# Minibinder design against the Ignavibacteria ribonuclease P protein component

Target sequence: MKNQGFSKSERIKRKNDFEKVYSFGTTVYSSDKKLKATYFFDKTNERGLIKAAFAVHKRAGKAVWRNRVKRLLRESFRLNKNLLYQALNLDQGNLLIVFSPNNFNERTEKTIHLKDIMPSFIELVGRIKVV

Starting binder: QELEVVLDELLKFLNKEDEFSDKEWKEFQRAQEKFFKLMKKERKKLDNIDDKDSKEYKKIKKEYKKILKVFEKYLKQMDAGGDDDDDDDQ

Co-folded model of the target and the binder:
């Protein structure tokens, strides 16, 4: 019934979708190496969406820290996903993206704020290409 | 042989319950890279075999199933899909 629920329709949930991303996808890094994204353009009957996941290894920090990093990545995506929708042609499929921290963890960055990752996130999404 | 080494290297870290040292973190990242290279390579092999009843296809598919088991454990440790519904009602 719902057209494409805001968070549900833009979230990667299926193991098969994660498999597609990691079996066929491309990984890009922000220039400061703070963030990475692995992405795959999935040409199926479903189209026009960017679906995202936010992955933080359980050993990168305590649950509170990891959940904060995931929340900051989600917020960065919500605020900047228009950059991807405007730059990319999604007429023939969905873009699947997994965002992750790359070179930081709780030991190296105990307290982290949106301003600490947003510039790297914006640069990172600018490196994503769909053919 | 290469398959088993790559899988065992990553599994060592996926099975570890203690926090990683800086050295272990670097080794884990390298184990991940090797694993995903292997996963892509074996997926390509399956895609390039037309005869899905051949012995070659069945052998590679069996090895790919082992890779997928490790991949599922990896996904649990990356906590990538675990918080599915937090955003819907919150």
């Amino acid at each position: 019934m719902k057209n494409q629920g805001f968070s549900k329709s833009e979230r990667i949930k299926r193991k098969n979708d994660f498999e597609k991303v990691y079996s066929f996808g491309t990984t890009v890094y922000s220039s400061d190496k703070k963030l990475k994204a692995t992405y795959f353009f999935d040409k199926t009957n479903e189209r026009g969406l960017i679906k995202a996941a936010f992955a933080v290894h359980k050993r990168a920090g305590k649950a509170v820290w990891r959940n904060r990093v995931k929340r900051l990545l989600r917020e960065s995506f919500r605020l900047n996903k228009n950059l991807l929708y405007q730059a990319l042609n999604l007429d023939q499929g969905n873009l699947l993206i997994v965002f992750s921290p790359n070179n930081f963890n709780e030991r190296t960055e105990k307290t982290i704020h949106l301003k600490d990752i947003m510039p790297s996130f914006i640069e990172l999404v600018g490196r994503i290409k769909v053919v | 042989q290469e398959l088993e080494v790559v899988l065992d290297e990553l599994l060592k870290f996926l099975n570890k319950e203690d926090e990683f040292s800086d050295k272990e973190w670097k080794e884990f990242q390298r184990a991940q890279e090797k694993f995903f290279k292997l996963m892509k390579k074996e997926r390509k092999k399956l895609d390039n075999i037309d005869d899905k009843d051949s012995k070659e296809y069945k052998k590679i598919k069996k090895e790919y199933k082992k890779i997928l088991k490790v991949f599922e454990k990896y996904l649990k440790q990356m906590d990538a899909g675990g918080d599915d519904d937090d955003d819907d009602d919150q």

All structures and binding outcomes here are computed predictions, not measurements.

1. The first candidate combines E72F, in binder helix 3, with D87F, in the tail that follows it. E72 forms a salt bridge with target K15, and D87 with target R74. The pair seems to enhance predicted affinity and becomes the running best. F72 lies against target K15, and F87 against K15 and F18, while binder D88 gains a backbone hydrogen bond to target K13. Covering an aromatic ring and a lysine's hydrocarbon stem probably repays the lost salt bridges, though neither substitution can be credited alone.

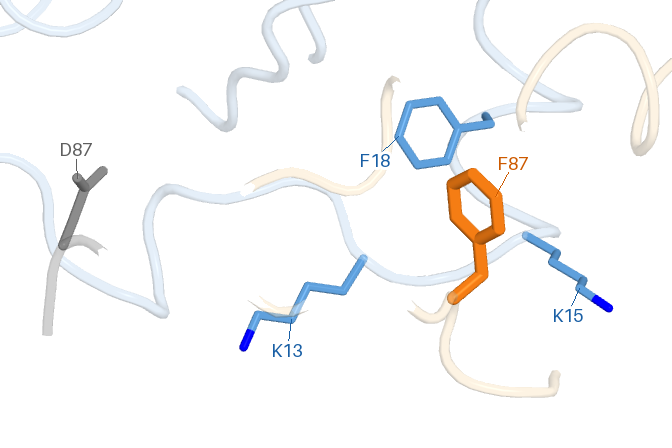
D87F near target K13, K15 and F18, with the old binder overlaid on the new pose (old side chain gray, new orange, target residues blue). Here and below, any dashes link polar atoms that lie close in one sampled model; the text follows the consensus of the predictions, so the two can differ.

2. Next come Q32W, L75Y and D88W. Q32, in helix 2, grazes target K36; L75, in helix 3, rests on target F18; and D88 holds target K13. Once this variant is adopted, the binder is predicted to bind far more loosely, so the running best stands. W32 reaches target Y22 and Y75 stays on F18, but W88 finds no lasting partner. Losing the tail's hold on K13 may contribute, as may crowding by the larger rings.

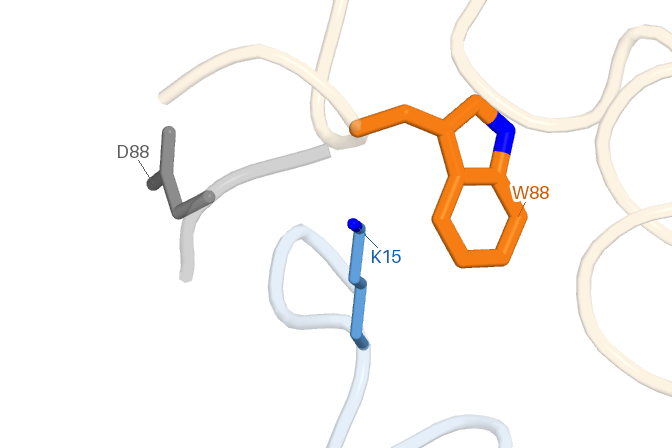
D88W near target K15, with the old binder overlaid on the new pose.

3. This candidate carries L68M, F71V and A80S. In helix 3, L68 contacts target E19 and F71 spans target F18, E19 and Y22; A80, in the tail, touches F18. The modelled interaction loses strength against the running best. The binder shifts, with M68 on target S23, S80 on F18 and A55, and V71 only brushing Y22. Valine is probably too small to cover the phenylalanine's patch.

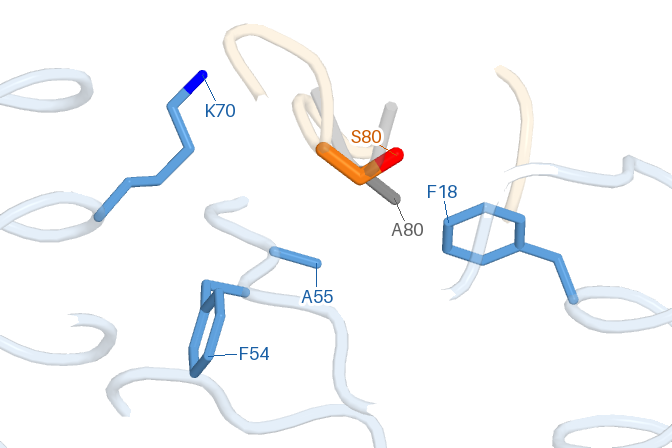
A80S with target F18, F54, A55 and K70.

4. D18A changes a loop residue that skims target R59, and F36Y a helix 2 ring that lies on target Y22. With both in place, the binder appears in the prediction to underperform the running best. Both positions keep their contacts, but binder D88 loses its backbone bond to target K13. The local contacts do not explain the decline.

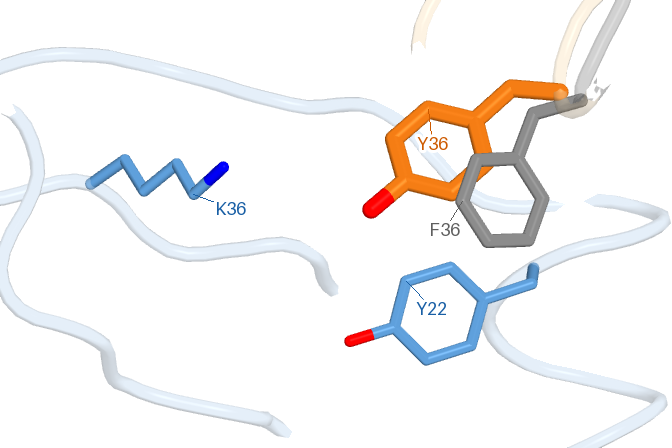
F36Y with target Y22 and K36.

5. R43E is paired with D79E. R43, in helix 2, forms a salt bridge with target E19 and touches S23 and F24; D79, in the tail, pairs with target K70. Against the target, these substitutions make for a worse predicted binder. E79 keeps the K70 bridge and also engages target R66 and K58, while E43 puts a negative charge beside E19. Turning that attraction into repulsion is the likelier cause.

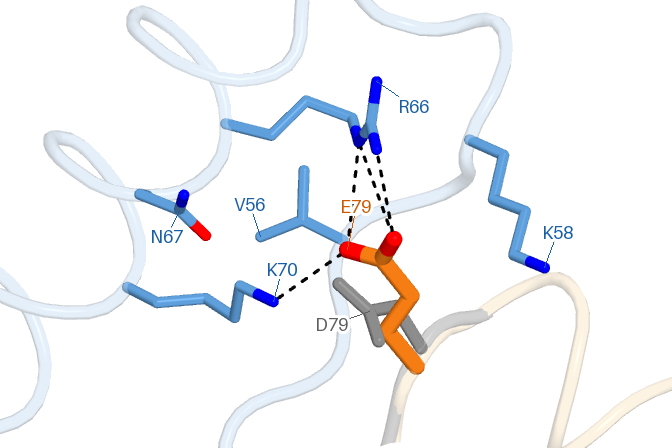
D79E with target K58, R66 and K70.

6. The substitutions here are D47N, L68V and M78L. D47, in helix 2, barely reaches target F24, and L68 sits on target E19. M78, at the end of helix 3, contacts target A55 and H57 and bonds to the V56 backbone. The modelled complex stays about as strong as before, and the running best is retained. N47 settles on F24, V68 keeps E19, and L78 keeps A55 and H57 without the backbone bond. Similar side chains seem able to cover these surfaces.

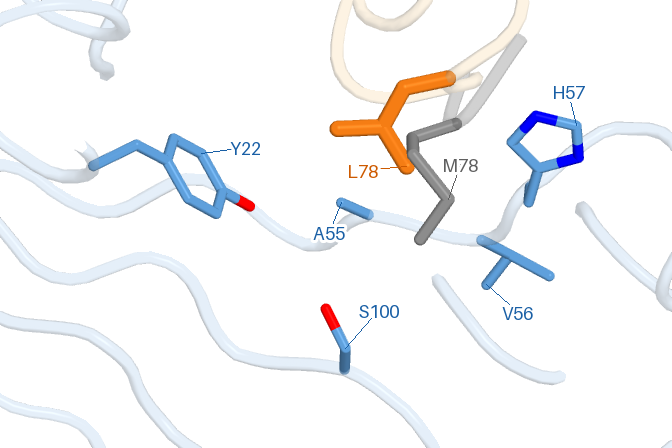
M78L with target A55, V56 and H57.

7. F71I and F87M replace two binder rings, one on target F18, E19 and Y22, the other on target K15 and F18. Together they seem to diminish predicted affinity sharply. I71 keeps only Y22, M87 merely grazes target R74, and binder D88 loses its backbone bond to target K13. Both positions let go of F18, suggesting that hydrophobicity is not enough without the right shape and reach.

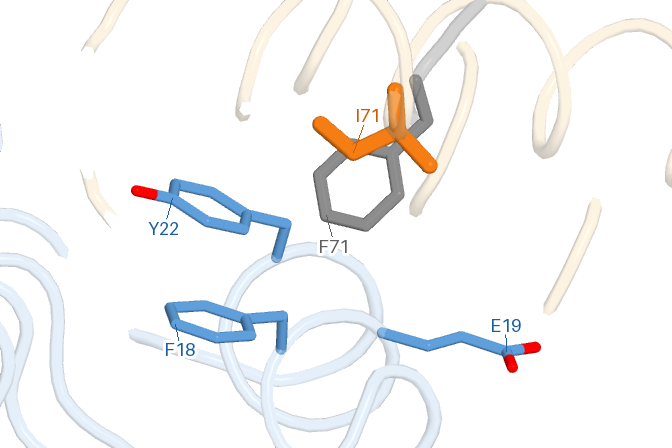
F71I with target F18, E19 and Y22.

8. F72Y, L75Y and D79L alter residues that contact target K15, F18 and K70, respectively. Once this variant is adopted, the binder is expected to bind much more loosely. The pose moves: Y72 adds a hydrogen bond to target E19, Y75 remains on F18, and L79 turns to F18 and A55, while binder A80 leaves F18. The lost K70 salt bridge may matter, and both candidates containing L75Y fare very poorly, hinting that tyrosine fits badly there.

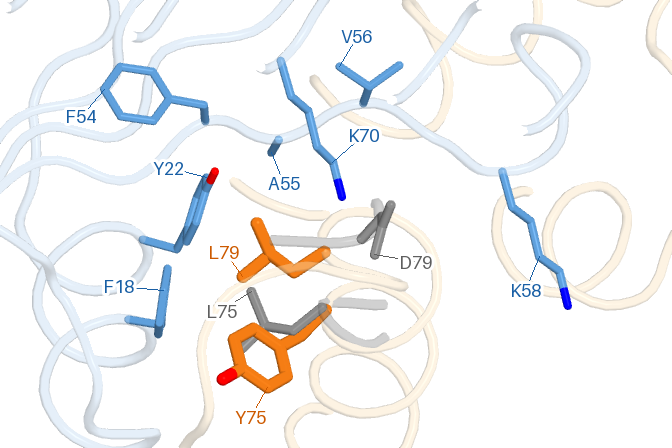
D79L and L75Y with target F18, Y22, A55 and K70.

9. This candidate brings together E17A, K40Q and D79R. E17, in a loop, bonds to target R59 through its backbone; K40, in helix 2, touches target S23 and bonds to the G25 backbone; D79 pairs with target K70. The computed interaction loses strength against the running best. A17 and Q40 preserve their contacts, and Q40 adds a bond to the target Y22 backbone. R79 abandons K70 for F18, plausibly because a positive side chain is unwelcome beside target K58, R66 and K70.

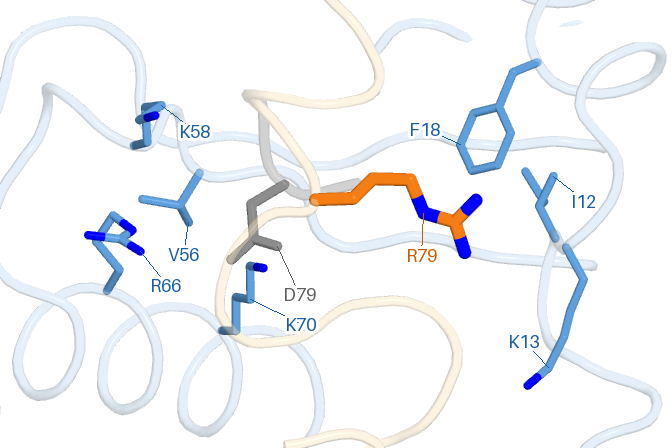
D79R with target F18, K58, R66 and K70.

10. F28Y changes a helix 2 ring on target H57, and A80V enlarges a small residue on target F18. With these in place, the binder appears to roughly match the running best in predicted binding, and neither is kept. Y28 adds a hydrogen bond to H57, and V80 extends to target A55. Binder F20 loses its contacts with target H57 and R107, which may cancel those gains.

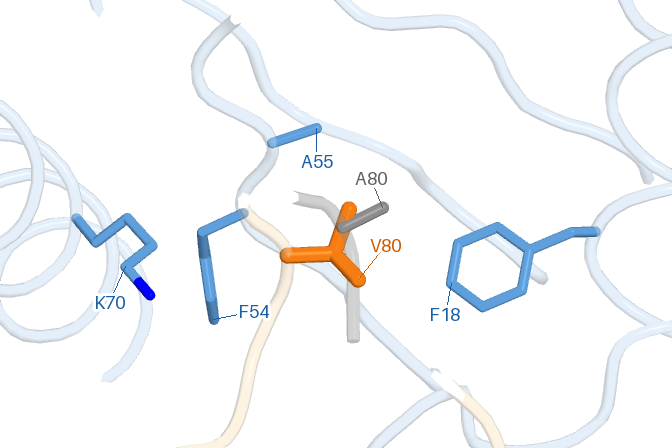
A80V with target F18, F54, A55 and K70.

11. A80V now comes with M39V and F71L. M39, in helix 2, contacts target E19; F71 covers target F18, E19 and Y22; A80 touches F18. The three make for a worse binder in the prediction. V80 again reaches target A55, but V39 moves to target S23 and L71 keeps only Y22. As with valine and isoleucine, leucine at 71 apparently cannot span the ring's footprint.

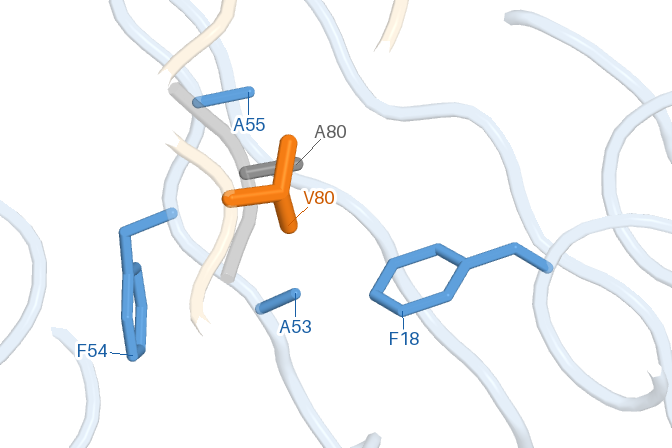
A80V with target F18, A53, F54 and A55.

12. F36V and D47V both fall in helix 2, where F36 lies on target Y22 and D47 skims target F24. The predicted complex holds about as well as before, leaving the running best unchanged. V36 nearly loses Y22, but binder M39 and Y74 take up contact with it, and V47 rests on F24. These contacts may compensate for the missing ring.

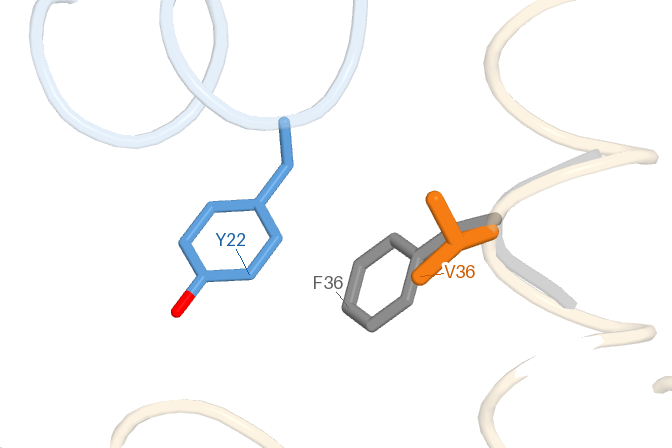
F36V with target Y22.

13. F20W accompanies F72D. F20, in the loop before helix 2, contacts target H57 and R59 and bonds to R107 through its backbone; F72 lies on target K15. The pair seems to diminish predicted affinity greatly. W20 keeps the same partners and D72 forms a salt bridge with K15, but binder F87 comes away from target K15 and F18. The ring at 72 may help seat F87, although a cost from W20 cannot be excluded.

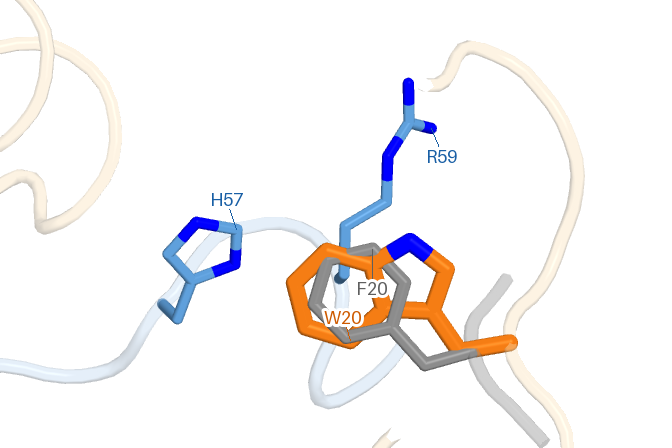
F20W with target H57 and R59.

14. F71Y and K76Q are both in helix 3, with F71 on target F18, E19 and Y22 and K76 just reaching target K58. Once they are adopted, the modelled binder binds far more loosely. Q76 remains peripheral, while Y71 loses F18, the pose shifts, and binder F20 and W25 leave target H57. The added hydroxyl probably does not fit this snug, largely nonpolar site.

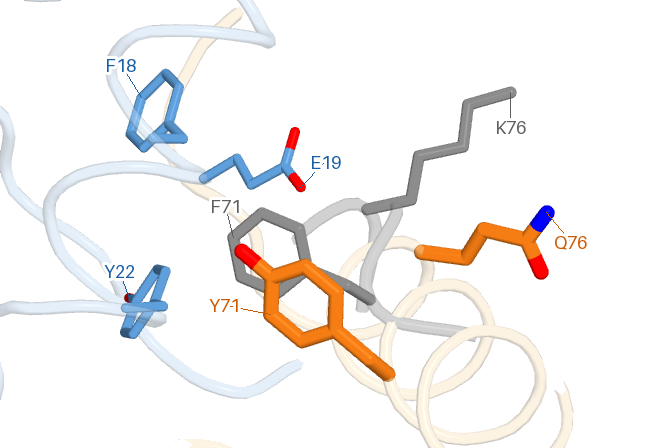
F71Y and K76Q with target F18, E19 and Y22.

15. This candidate combines Q32E, A80V and G81L. Q32 grazes target K36, A80 touches target F18, and G81, in the tail, has no stable contact. The predicted interaction gains strength, making this the new running best. E32 forms a salt bridge with K36, V80 covers F18 and A55, and L81 lies against target K13 and F18. Earlier candidates with A80V bring no improvement, so the charge pair and the leucine are likely contributors, though neither is tested alone.

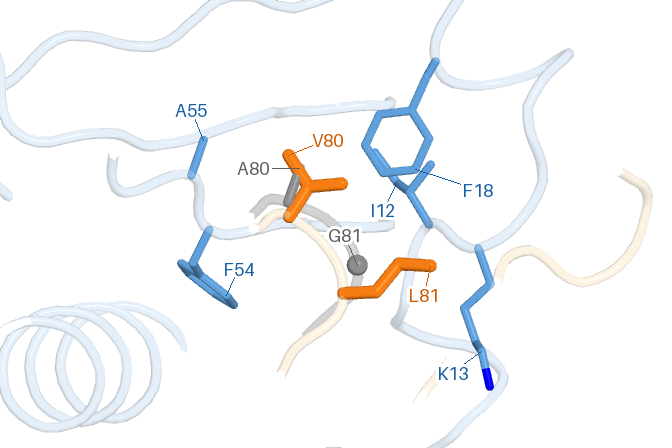
A80V and G81L with target K13, F18 and A55.

16. E4Q, F20L and Q77V are tried together. E4, in helix 1, makes no steady contact; F20 engages target H57, R59 and R107; Q77, in helix 3, touches target H57 and K58. With these in place, the binder appears to roughly match the running best in the prediction, and they are not kept. Q4 stays clear, L20 retains only R59, and V77 keeps H57 and a backbone bond to K58. That bond needs no particular side chain, which may explain the tolerance at 77.

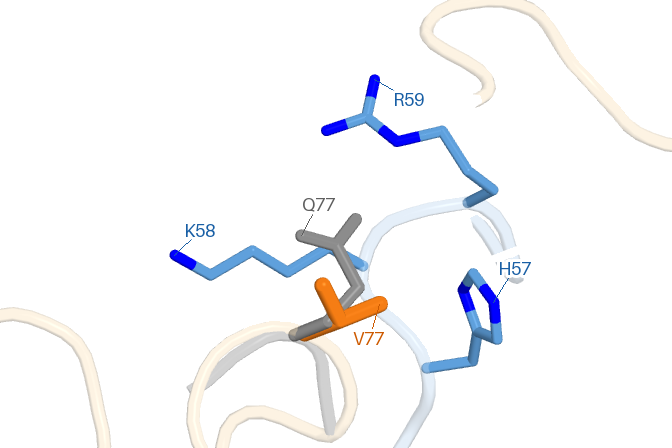
Q77V with target H57, K58 and R59.

The best design overall is candidate 15, carrying Q32E, E72F, A80V, G81L and D87F. It is predicted to bind far better than the starting binder, with a confidently modelled interface.

Final binder: QELEVVLDELLKFLNKEDEFSDKEWKEFQRAEEKFFKLMKKERKKLDNIDDKDSKEYKKIKKEYKKILKVFFKYLKQMDVLGDDDDFDDQ

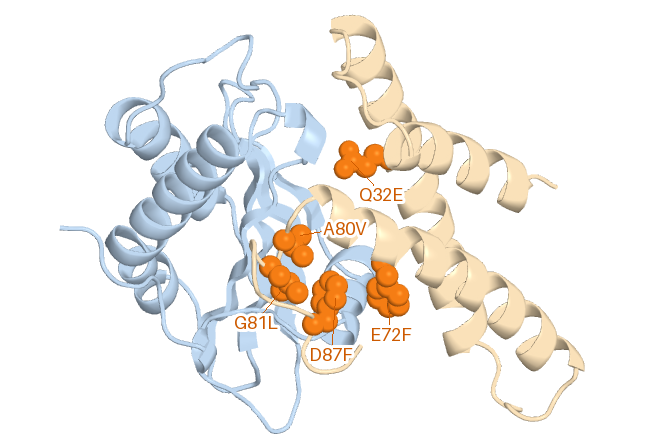
The final complex, with the target pale blue, the binder pale orange and side chains that differ from the start as orange spheres.

The predictions favor nonpolar coverage of target F18 and its neighbors K13, K15 and Y22, supplied by binder F71, F72, L75, V80, L81 and F87. Phenylalanine at 71 has the strongest support: every replacement loses F18 and belongs to a weaker candidate, though always alongside other substitutions. Binder F20, W25, F28 and M78 cover a second patch around target H57, where some variation is tolerated.

Around these patches, the predictions favor complementary charges: binder R43 against target E19, E32 against target K36, D79 against target R66 and K70, and D88 against target K13. They argue against an acid at 43, a nonpolar or positive residue at 79, tyrosine at 71 or 75, and giving up the rings at 72 and 87. At target K15, they appear to prefer an aromatic ring along the side chain to a salt bridge at its tip.